Biochemist: The target is the protein component of bacterial ribonuclease P, the enzyme that trims precursor tRNAs.

Its sequence: MRFSHTKAHRILKRNEFVELAKSGRKIQNEHFIAFFCPGQHSRSRLGITVTKKVGHAVKRNRIKRIVREFFRLNRHYLSANWDIIIIAKRHIAGIASEQAYRSLQNIFDRISEYDDHQ

The starting 94-residue minibinder: QDYEKIKAFKKDPETGEITEVSFEEKLEVLHRIALLYMGVFEGILSEEEFLRVVKEYLKKQGYEDLAKKLGLSTLEEIEKALEYLKQFGFDFGQ

This is the structural model for those sequences.
């Protein structure tokens, strides 16, 4: 049986939300930057940015699909609902899908670690 | 608008040193503003509070020139800037 604990830090005051949006909760690795902030929806949400420096539209759309697919498959493991923005860095160009998934897993694990301490 | 081509400078608030804002830094600024704007949709912030918080953030970080050149002073201008992010696939899972 799962038990939900209500924690004060999961119900963010206006000031805490503002500070998290301005200066908190940024992580990155070689391929991605992630910003994340508490959401008010029943599930976590994803925003994706892939710049033109990654490549032409076909390559950019491929990266967007990889990120969306990874998020859809993994968002259920977060104990809190987050709005997450992923920015793909230019070094993502030309890597295999499995390398992109491992890089996203690194990002997601670090978000999950933060989530576990909330 | 092609924000990548717009030249903008930040001023270090402690030293006064002026450096050019990279395209990646512009995107980071816009994404933080987008997160603050979500607070308006969720009822955490009024539009007035959002604009004050954005202005304070930009000033404190030395981005006043960036704000002027990208047009980040009014709600309408900021909404246009966030629409710019959508062309890169920015979507909150809608």
């Amino acid at each position: 049986m799962r038990f939900s604990h209500t924690k004060a830090h999961r119900i963010l005051k206006r000031n805490e939300f503002v500070e998290l949006a301005k200066s908190g909760r940024k992580i990155q690795n070689e391929h991605f930057i992630a910003f994340f902030c508490p959401g008010q929806h029943s599930r976590s949400r994803l925003g994706i940015t892939v710049t033109k420096k990654v490549g032409h539209a076909v390559k950019r759309n491929r990266i967007k699909r990889i990120v969306r697919e990874f998020f859809r498959l993994n968002r259920h493991y977060l104990s809190a609902n987050w709005d997450i923005i992923i920015i793909a860095k230019r070094h993502i160009a030309g890597i295999a899908s499995e390398q992109a998934y491992r890089s996203l897993q690194n990002i997601f694990d670090r978000i999950s670690e933060y989530d576990d301490h909330q | 608008q092609d924000y990548e081509k717009i030249k903008a400078f930040k001023k270090d608030p402690e030293t006064g040193e002026i450096t050019e804002v990279s395209f990646e830094e512009k995107l980071e600024v816009l994404h933080r503003i987008a997160l603050l704007y979500m607070g308006v949709f969720e009822g955490i912030l009024s539009e007035e509070e959002f604009l004050r918080v954005v202005k304070e953030y930009l000033k404190k970080q030395g981005y006043e020139d960036l704000a002027k050149k990208l047009g980040l002073s009014t709600l309408e201008e900021i909404e246009k800037a966030l629409e710019y992010l959508k062309q890169f696939g920015f979507d909150f899972g809608q």

What is the site like?

Structural biologist: A target helix bearing Arg14, Phe17 and Ala21 lies beside strands bearing Phe35, Ile85 and Ile87, giving a hydrophobic surface with basic residues nearby. Every structure and outcome here is computed, with no experimental confirmation.

Biochemist: Take the best design so far as the parent for each trial. Does I44A help or hurt?

Structural biologist: It is predicted to hurt. The binder's loop residue Ile44 rests against target Arg14, Phe17 and Gln40, and its backbone hydrogen-bonds to Arg14. With alanine, no reliable placement emerges, which suggests that the larger side chain anchors this loop.

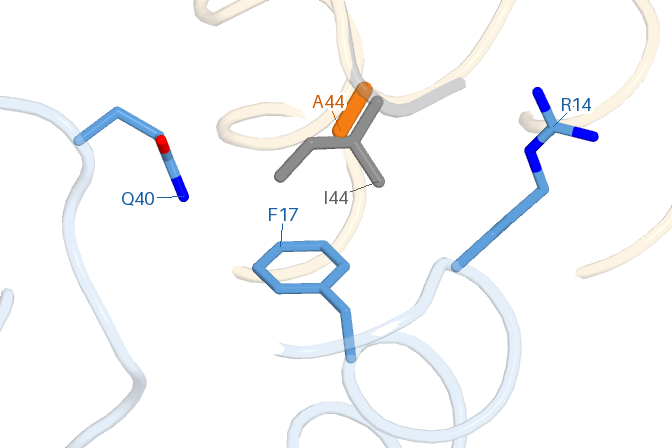
I44A overlaid on the parent's pose near target Arg14, Phe17 and Gln40, with the old side chain gray, the new one orange and target residues blue. In every panel, a dashed line is a polar contact in that particular model; only those that persist from model to model count as bonds in the text.

Biochemist: What is the expected outcome of L35F?

Structural biologist: Likely comparable to the parent, which stays. In the binder's first helix, Leu35 touches target Cys37 and Ile85. Phenylalanine also reaches target Ala21, Phe35 and Phe36, but the wider contact brings no evident gain.

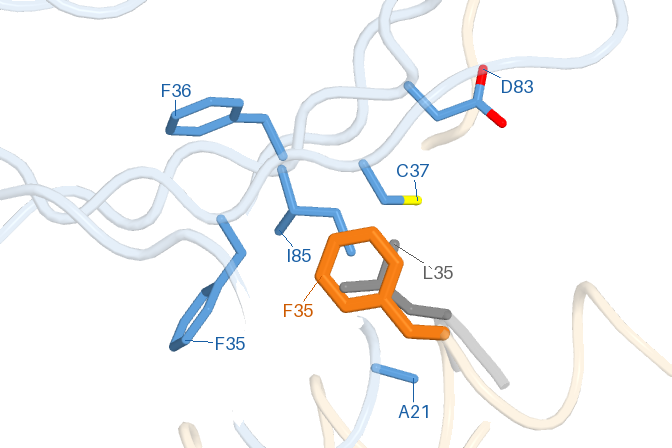
L35F among target Ala21, Phe35, Phe36, Cys37 and Ile85.

Biochemist: Does L35K leave binding intact?

Structural biologist: No, it is predicted to impair binding, and the binder's placement becomes uncertain. Lysine probably pays a penalty for bringing a charge into leucine's nonpolar surroundings.

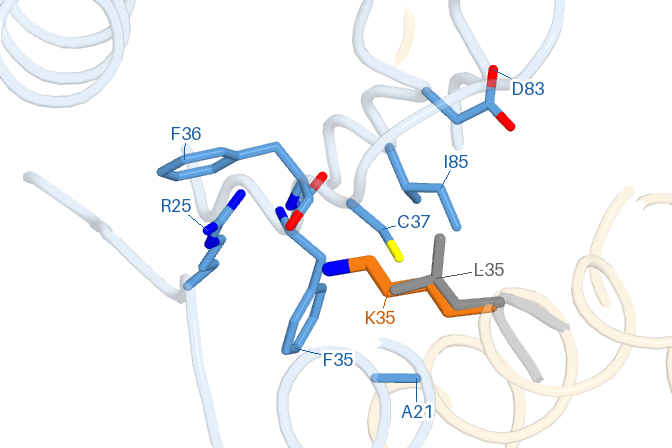
L35K overlaid on the parent's pose near target Phe35, Cys37 and Ile85.

Biochemist: How would binding shift with F88L?

Structural biologist: It is not expected to shift, so Phe88 stays in the binder's fourth helix. Leucine loses the ring's contact with target Thr51 but still meets Thr49 and keeps the backbone hydrogen bond with Val50. The ring seems dispensable in this pose.

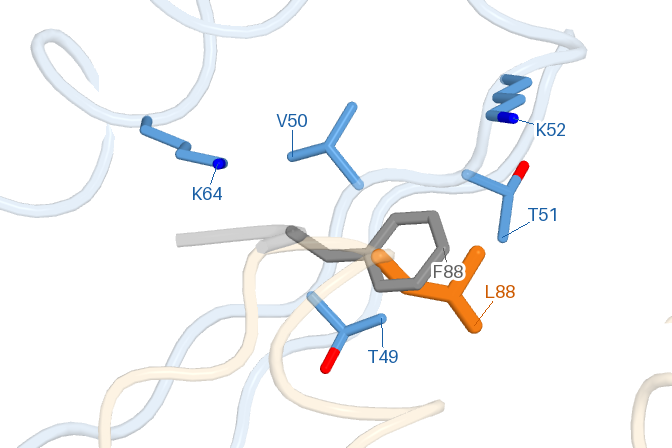
F88L beside target Thr49, Val50 and Thr51.

Biochemist: Would H31Y tighten or loosen the grip?

Structural biologist: Tighten it greatly, by prediction, and this variant becomes the parent. His31, in the binder's first helix, lies against target Phe35, Thr49, Ile85 and Ile87, hydrogen-bonding to Thr49. With tyrosine the pose shifts: the ring meets target Lys26, Gln28 and Ile33, and binder Arg32 gains contact with target Ala21. The benefit may come from reseating the helix as well as from the larger ring itself.

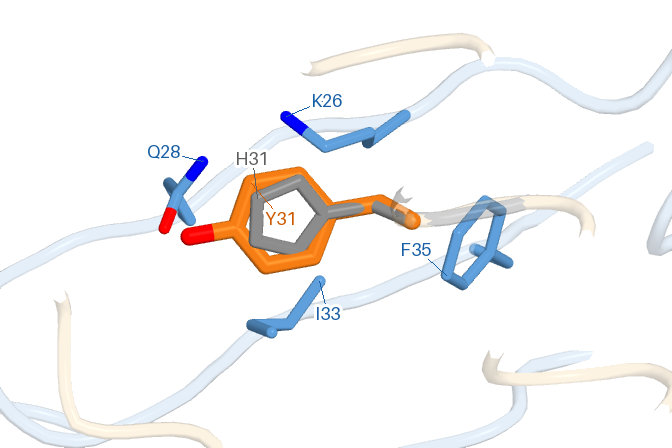
H31Y, with the old binder overlaid on the new pose, near target Lys26, Gln28, Ile33 and Phe35.

Biochemist: Can G43W out-bind this parent?

Structural biologist: No, it is predicted to fall short. Neither residue makes a consistent target contact, so the contacts don't explain it. Perhaps this binder loop needs glycine's backbone freedom.

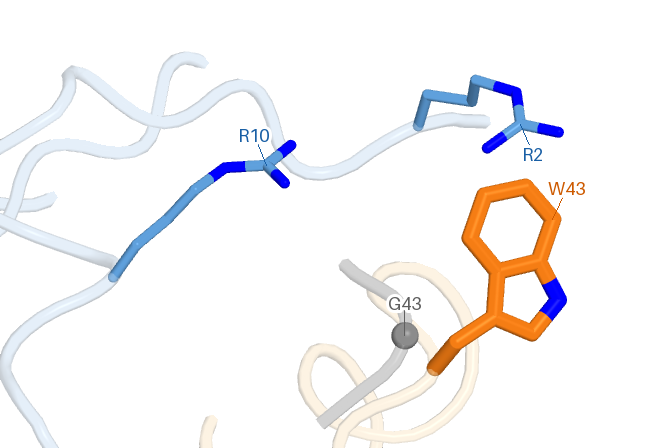
G43W with target Arg2 and Arg10.

Biochemist: With Tyr31 in the binder, does I44A help or hurt?

Structural biologist: It hurts in this prediction too. Alanine gives up isoleucine's packing against target Arg14 and Phe17, along with the backbone hydrogen bond to Arg14. Both it and binder Glu42 now touch target His9, which apparently doesn't compensate.

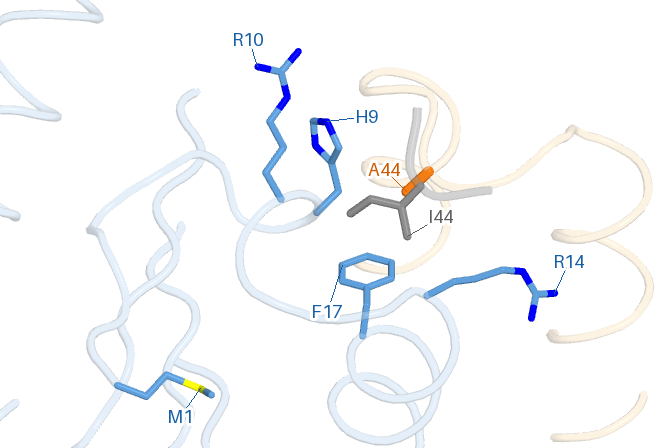
I44A near target His9, Arg14 and Phe17.

Biochemist: What outcome is expected for Y31I?

Structural biologist: Likely impaired relative to the parent. Isoleucine touches target Phe35 in place of Lys26, Gln28 and Ile33, while binder Arg32 and Met38 lose some packing. A short, branched side chain seems unable to cover the ring's patch.

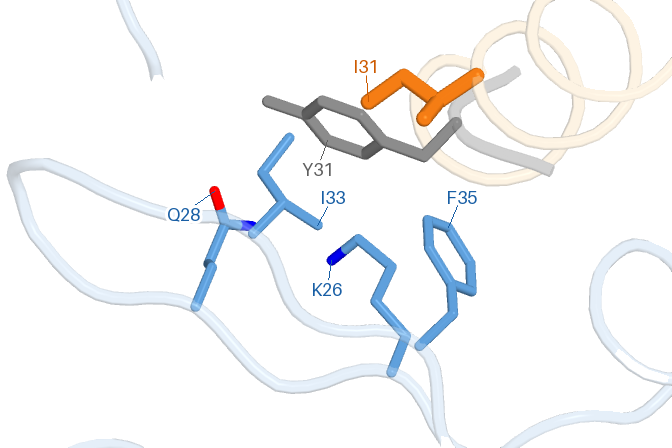
Y31I beside target Lys26, Gln28, Ile33 and Phe35.

Biochemist: Does Y31S leave binding intact?

Structural biologist: No, modelled binding is impaired. Serine only grazes target Lys26 and Phe35, and binder Gly89 loses its backbone hydrogen bond with target Arg90. A hydroxyl without the ring appears insufficient.

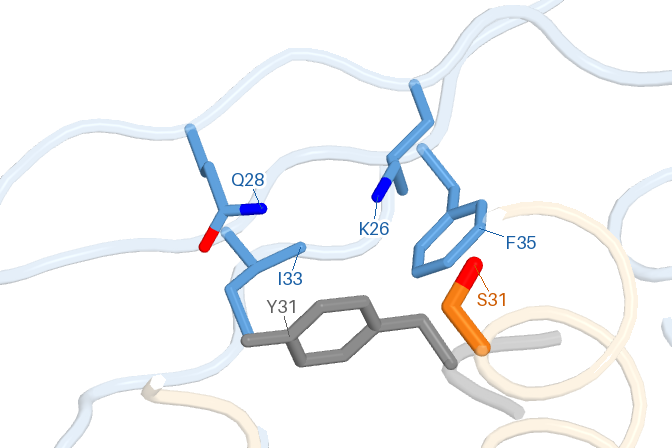
Y31S beside target Lys26, Gln28, Ile33 and Phe35.

Biochemist: How would binding shift if the binder took on Y31K?

Structural biologist: It is expected to weaken sharply. Of tyrosine's partners, the lysine keeps only target Lys26, bringing two positive charges together. Repulsion probably compounds the loss of the ring, and binder Arg32 and Leu35 shed contacts too.

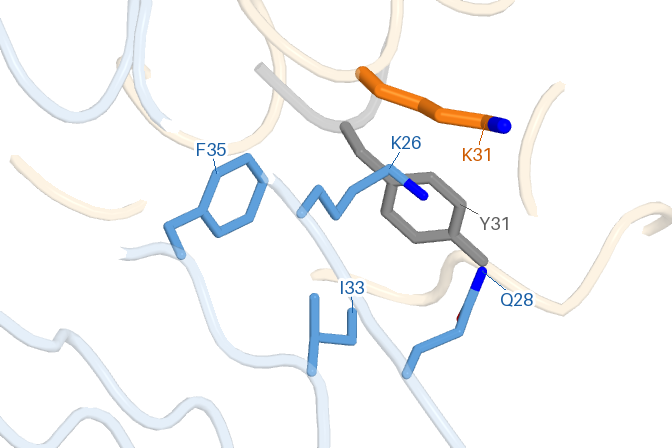
Y31K beside target Lys26, Gln28, Ile33 and Phe35.

Biochemist: Would I44E tighten or loosen the grip?

Structural biologist: Loosen it greatly, by prediction, leaving no dependable pose. Glutamate might seem a natural partner for target Arg14, but isoleucine packs against both that residue and target Phe17. The spot appears to need nonpolar bulk more than an opposite charge.

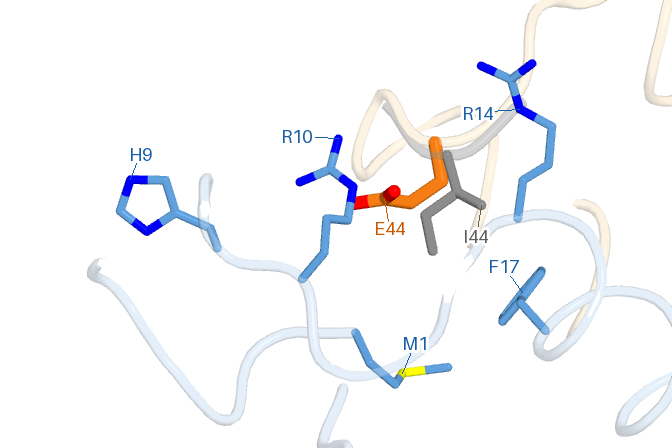
I44E overlaid on the parent's pose near target His9, Arg14 and Phe17.

Biochemist: Can G39I out-bind the parent?

Structural biologist: No, it is predicted to fall far short. Gly39, in the binder's first helix, only brushes target Phe17. Isoleucine makes fuller contact with it, but the backbone bond between binder Gly89 and target Arg90 disappears. The added bulk may keep the binder from seating closely.

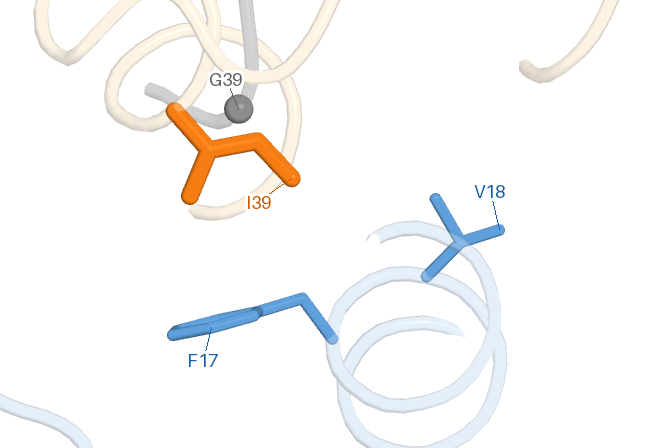
G39I next to target Phe17 and Val18.

Biochemist: Does D91E help or hurt?

Structural biologist: Neither, as computed, so the binder keeps Asp91. Either loop residue touches target Lys53, and the longer glutamate adds a salt bridge with target Arg90. Such pairs often yield little, because both charges already interact well with water, and that may apply here.

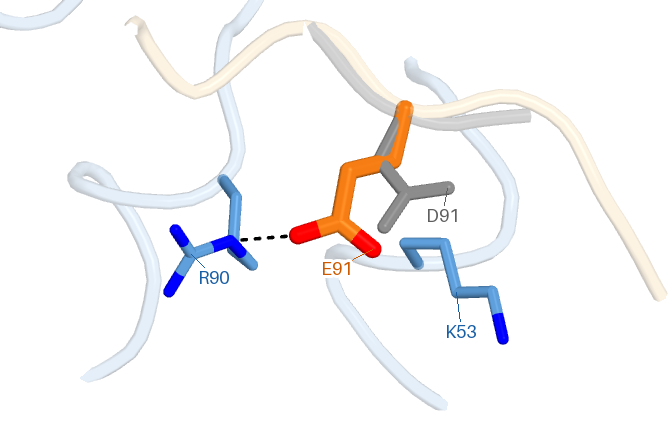
D91E with target Lys53 and Arg90.

Biochemist: What is the expected outcome of L35F on the Tyr31 parent?

Structural biologist: Likely improved, and it becomes the new parent. Leucine here contacts target Phe17, Ala21, Phe35, Ile85 and Ile87; phenylalanine keeps them all and adds Leu20. Binder Tyr31 also gains a hydrogen bond to target Gln28, and binder Glu28 a salt bridge with target Lys26. The same replacement is neutral in the starting design, so the shifted pose probably gives the ring a pocket it can fill.

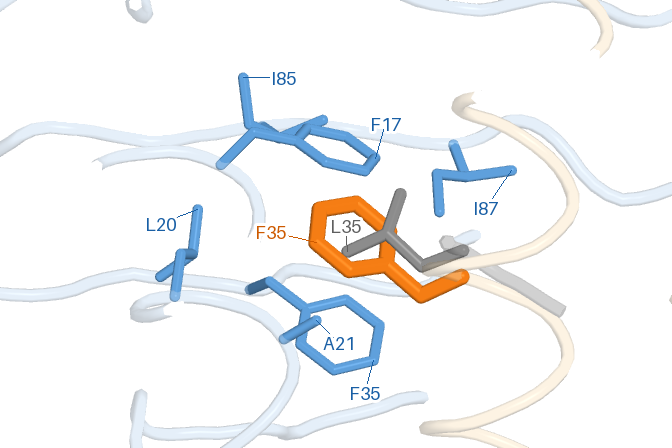
L35F among target Phe17, Leu20, Ala21, Phe35, Ile85 and Ile87.

Biochemist: Does R32P leave binding intact?

Structural biologist: No, predicted binding suffers badly, with no trustworthy placement. Binder Arg32 hydrogen-bonds to the backbone of target Ala21 and Gly24. Proline cannot donate those bonds and tends to disrupt helices; this trial doesn't separate the two effects.

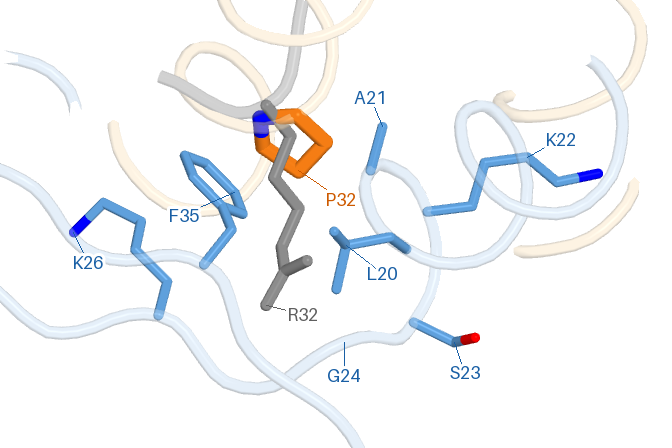
R32P overlaid on the parent's pose near target Ala21, Lys22 and Gly24.

Biochemist: How would binding shift with F35Y in the binder?

Structural biologist: It is expected to weaken greatly. The binder adopts a different pose, where tyrosine keeps target Phe17, Leu20 and Ala21 but trades target Phe35, Ile85 and Ile87 for Cys37. The hydrophobic pocket probably tolerates a buried hydroxyl poorly.

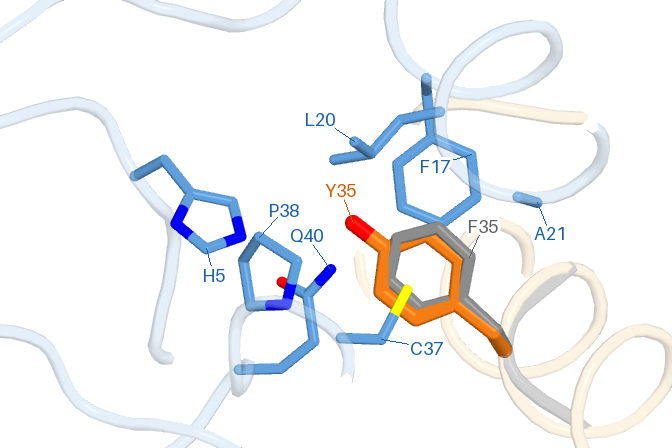
F35Y, with the old binder overlaid on the new pose, near target Phe17, Leu20, Ala21 and Cys37.

Biochemist: Would G89S tighten or loosen the grip?

Structural biologist: Loosen it greatly, the prediction says. Serine keeps this binder loop's backbone bond with target Arg90 and adds packing and a hydrogen bond with target His91. But the pose shifts, and binder Tyr31 loses its bond to target Gln28. The local gain seems to disturb the fit elsewhere.

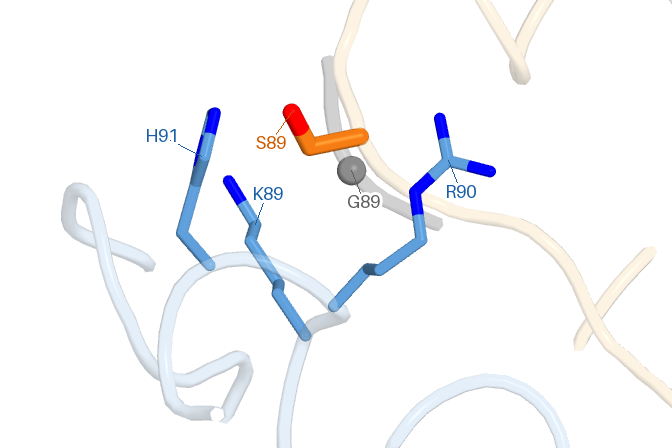
G89S beside target Lys89, Arg90 and His91.

Biochemist: Which design is best overall?

Structural biologist: The one carrying H31Y and L35F, predicted to bind far better than the start, with a confidently modelled interface.

Its sequence: QDYEKIKAFKKDPETGEITEVSFEEKLEVLYRIAFLYMGVFEGILSEEEFLRVVKEYLKKQGYEDLAKKLGLSTLEEIEKALEYLKQFGFDFGQ

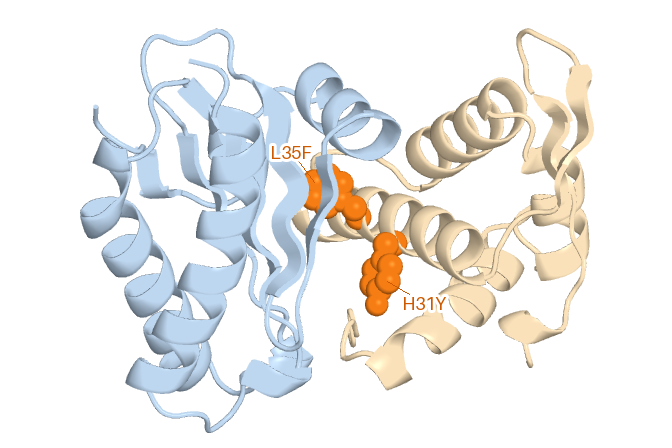
The final complex, with the target pale blue, the binder pale orange and side chains that differ from the start as orange spheres.

Biochemist: So what does this target want from a binder?

Structural biologist: The predictions favor a helix presenting two aromatic rings: tyrosine at 31 against target Lys26, Gln28 and Ile33, and phenylalanine at 35 in the hydrophobic pocket between the target's helix and strands. They favor keeping binder Arg32, which bonds to the target's backbone, and nonpolar Ile44 against target Arg14 and Phe17.

On the binder, they disfavor small side chains or lysine at 31, polar groups at 35, proline at 32, and alanine or glutamate at 44. Glycine fares better than the replacement tried at each of 39, 43 and 89, so a new contact is best judged by what it does to the whole interface.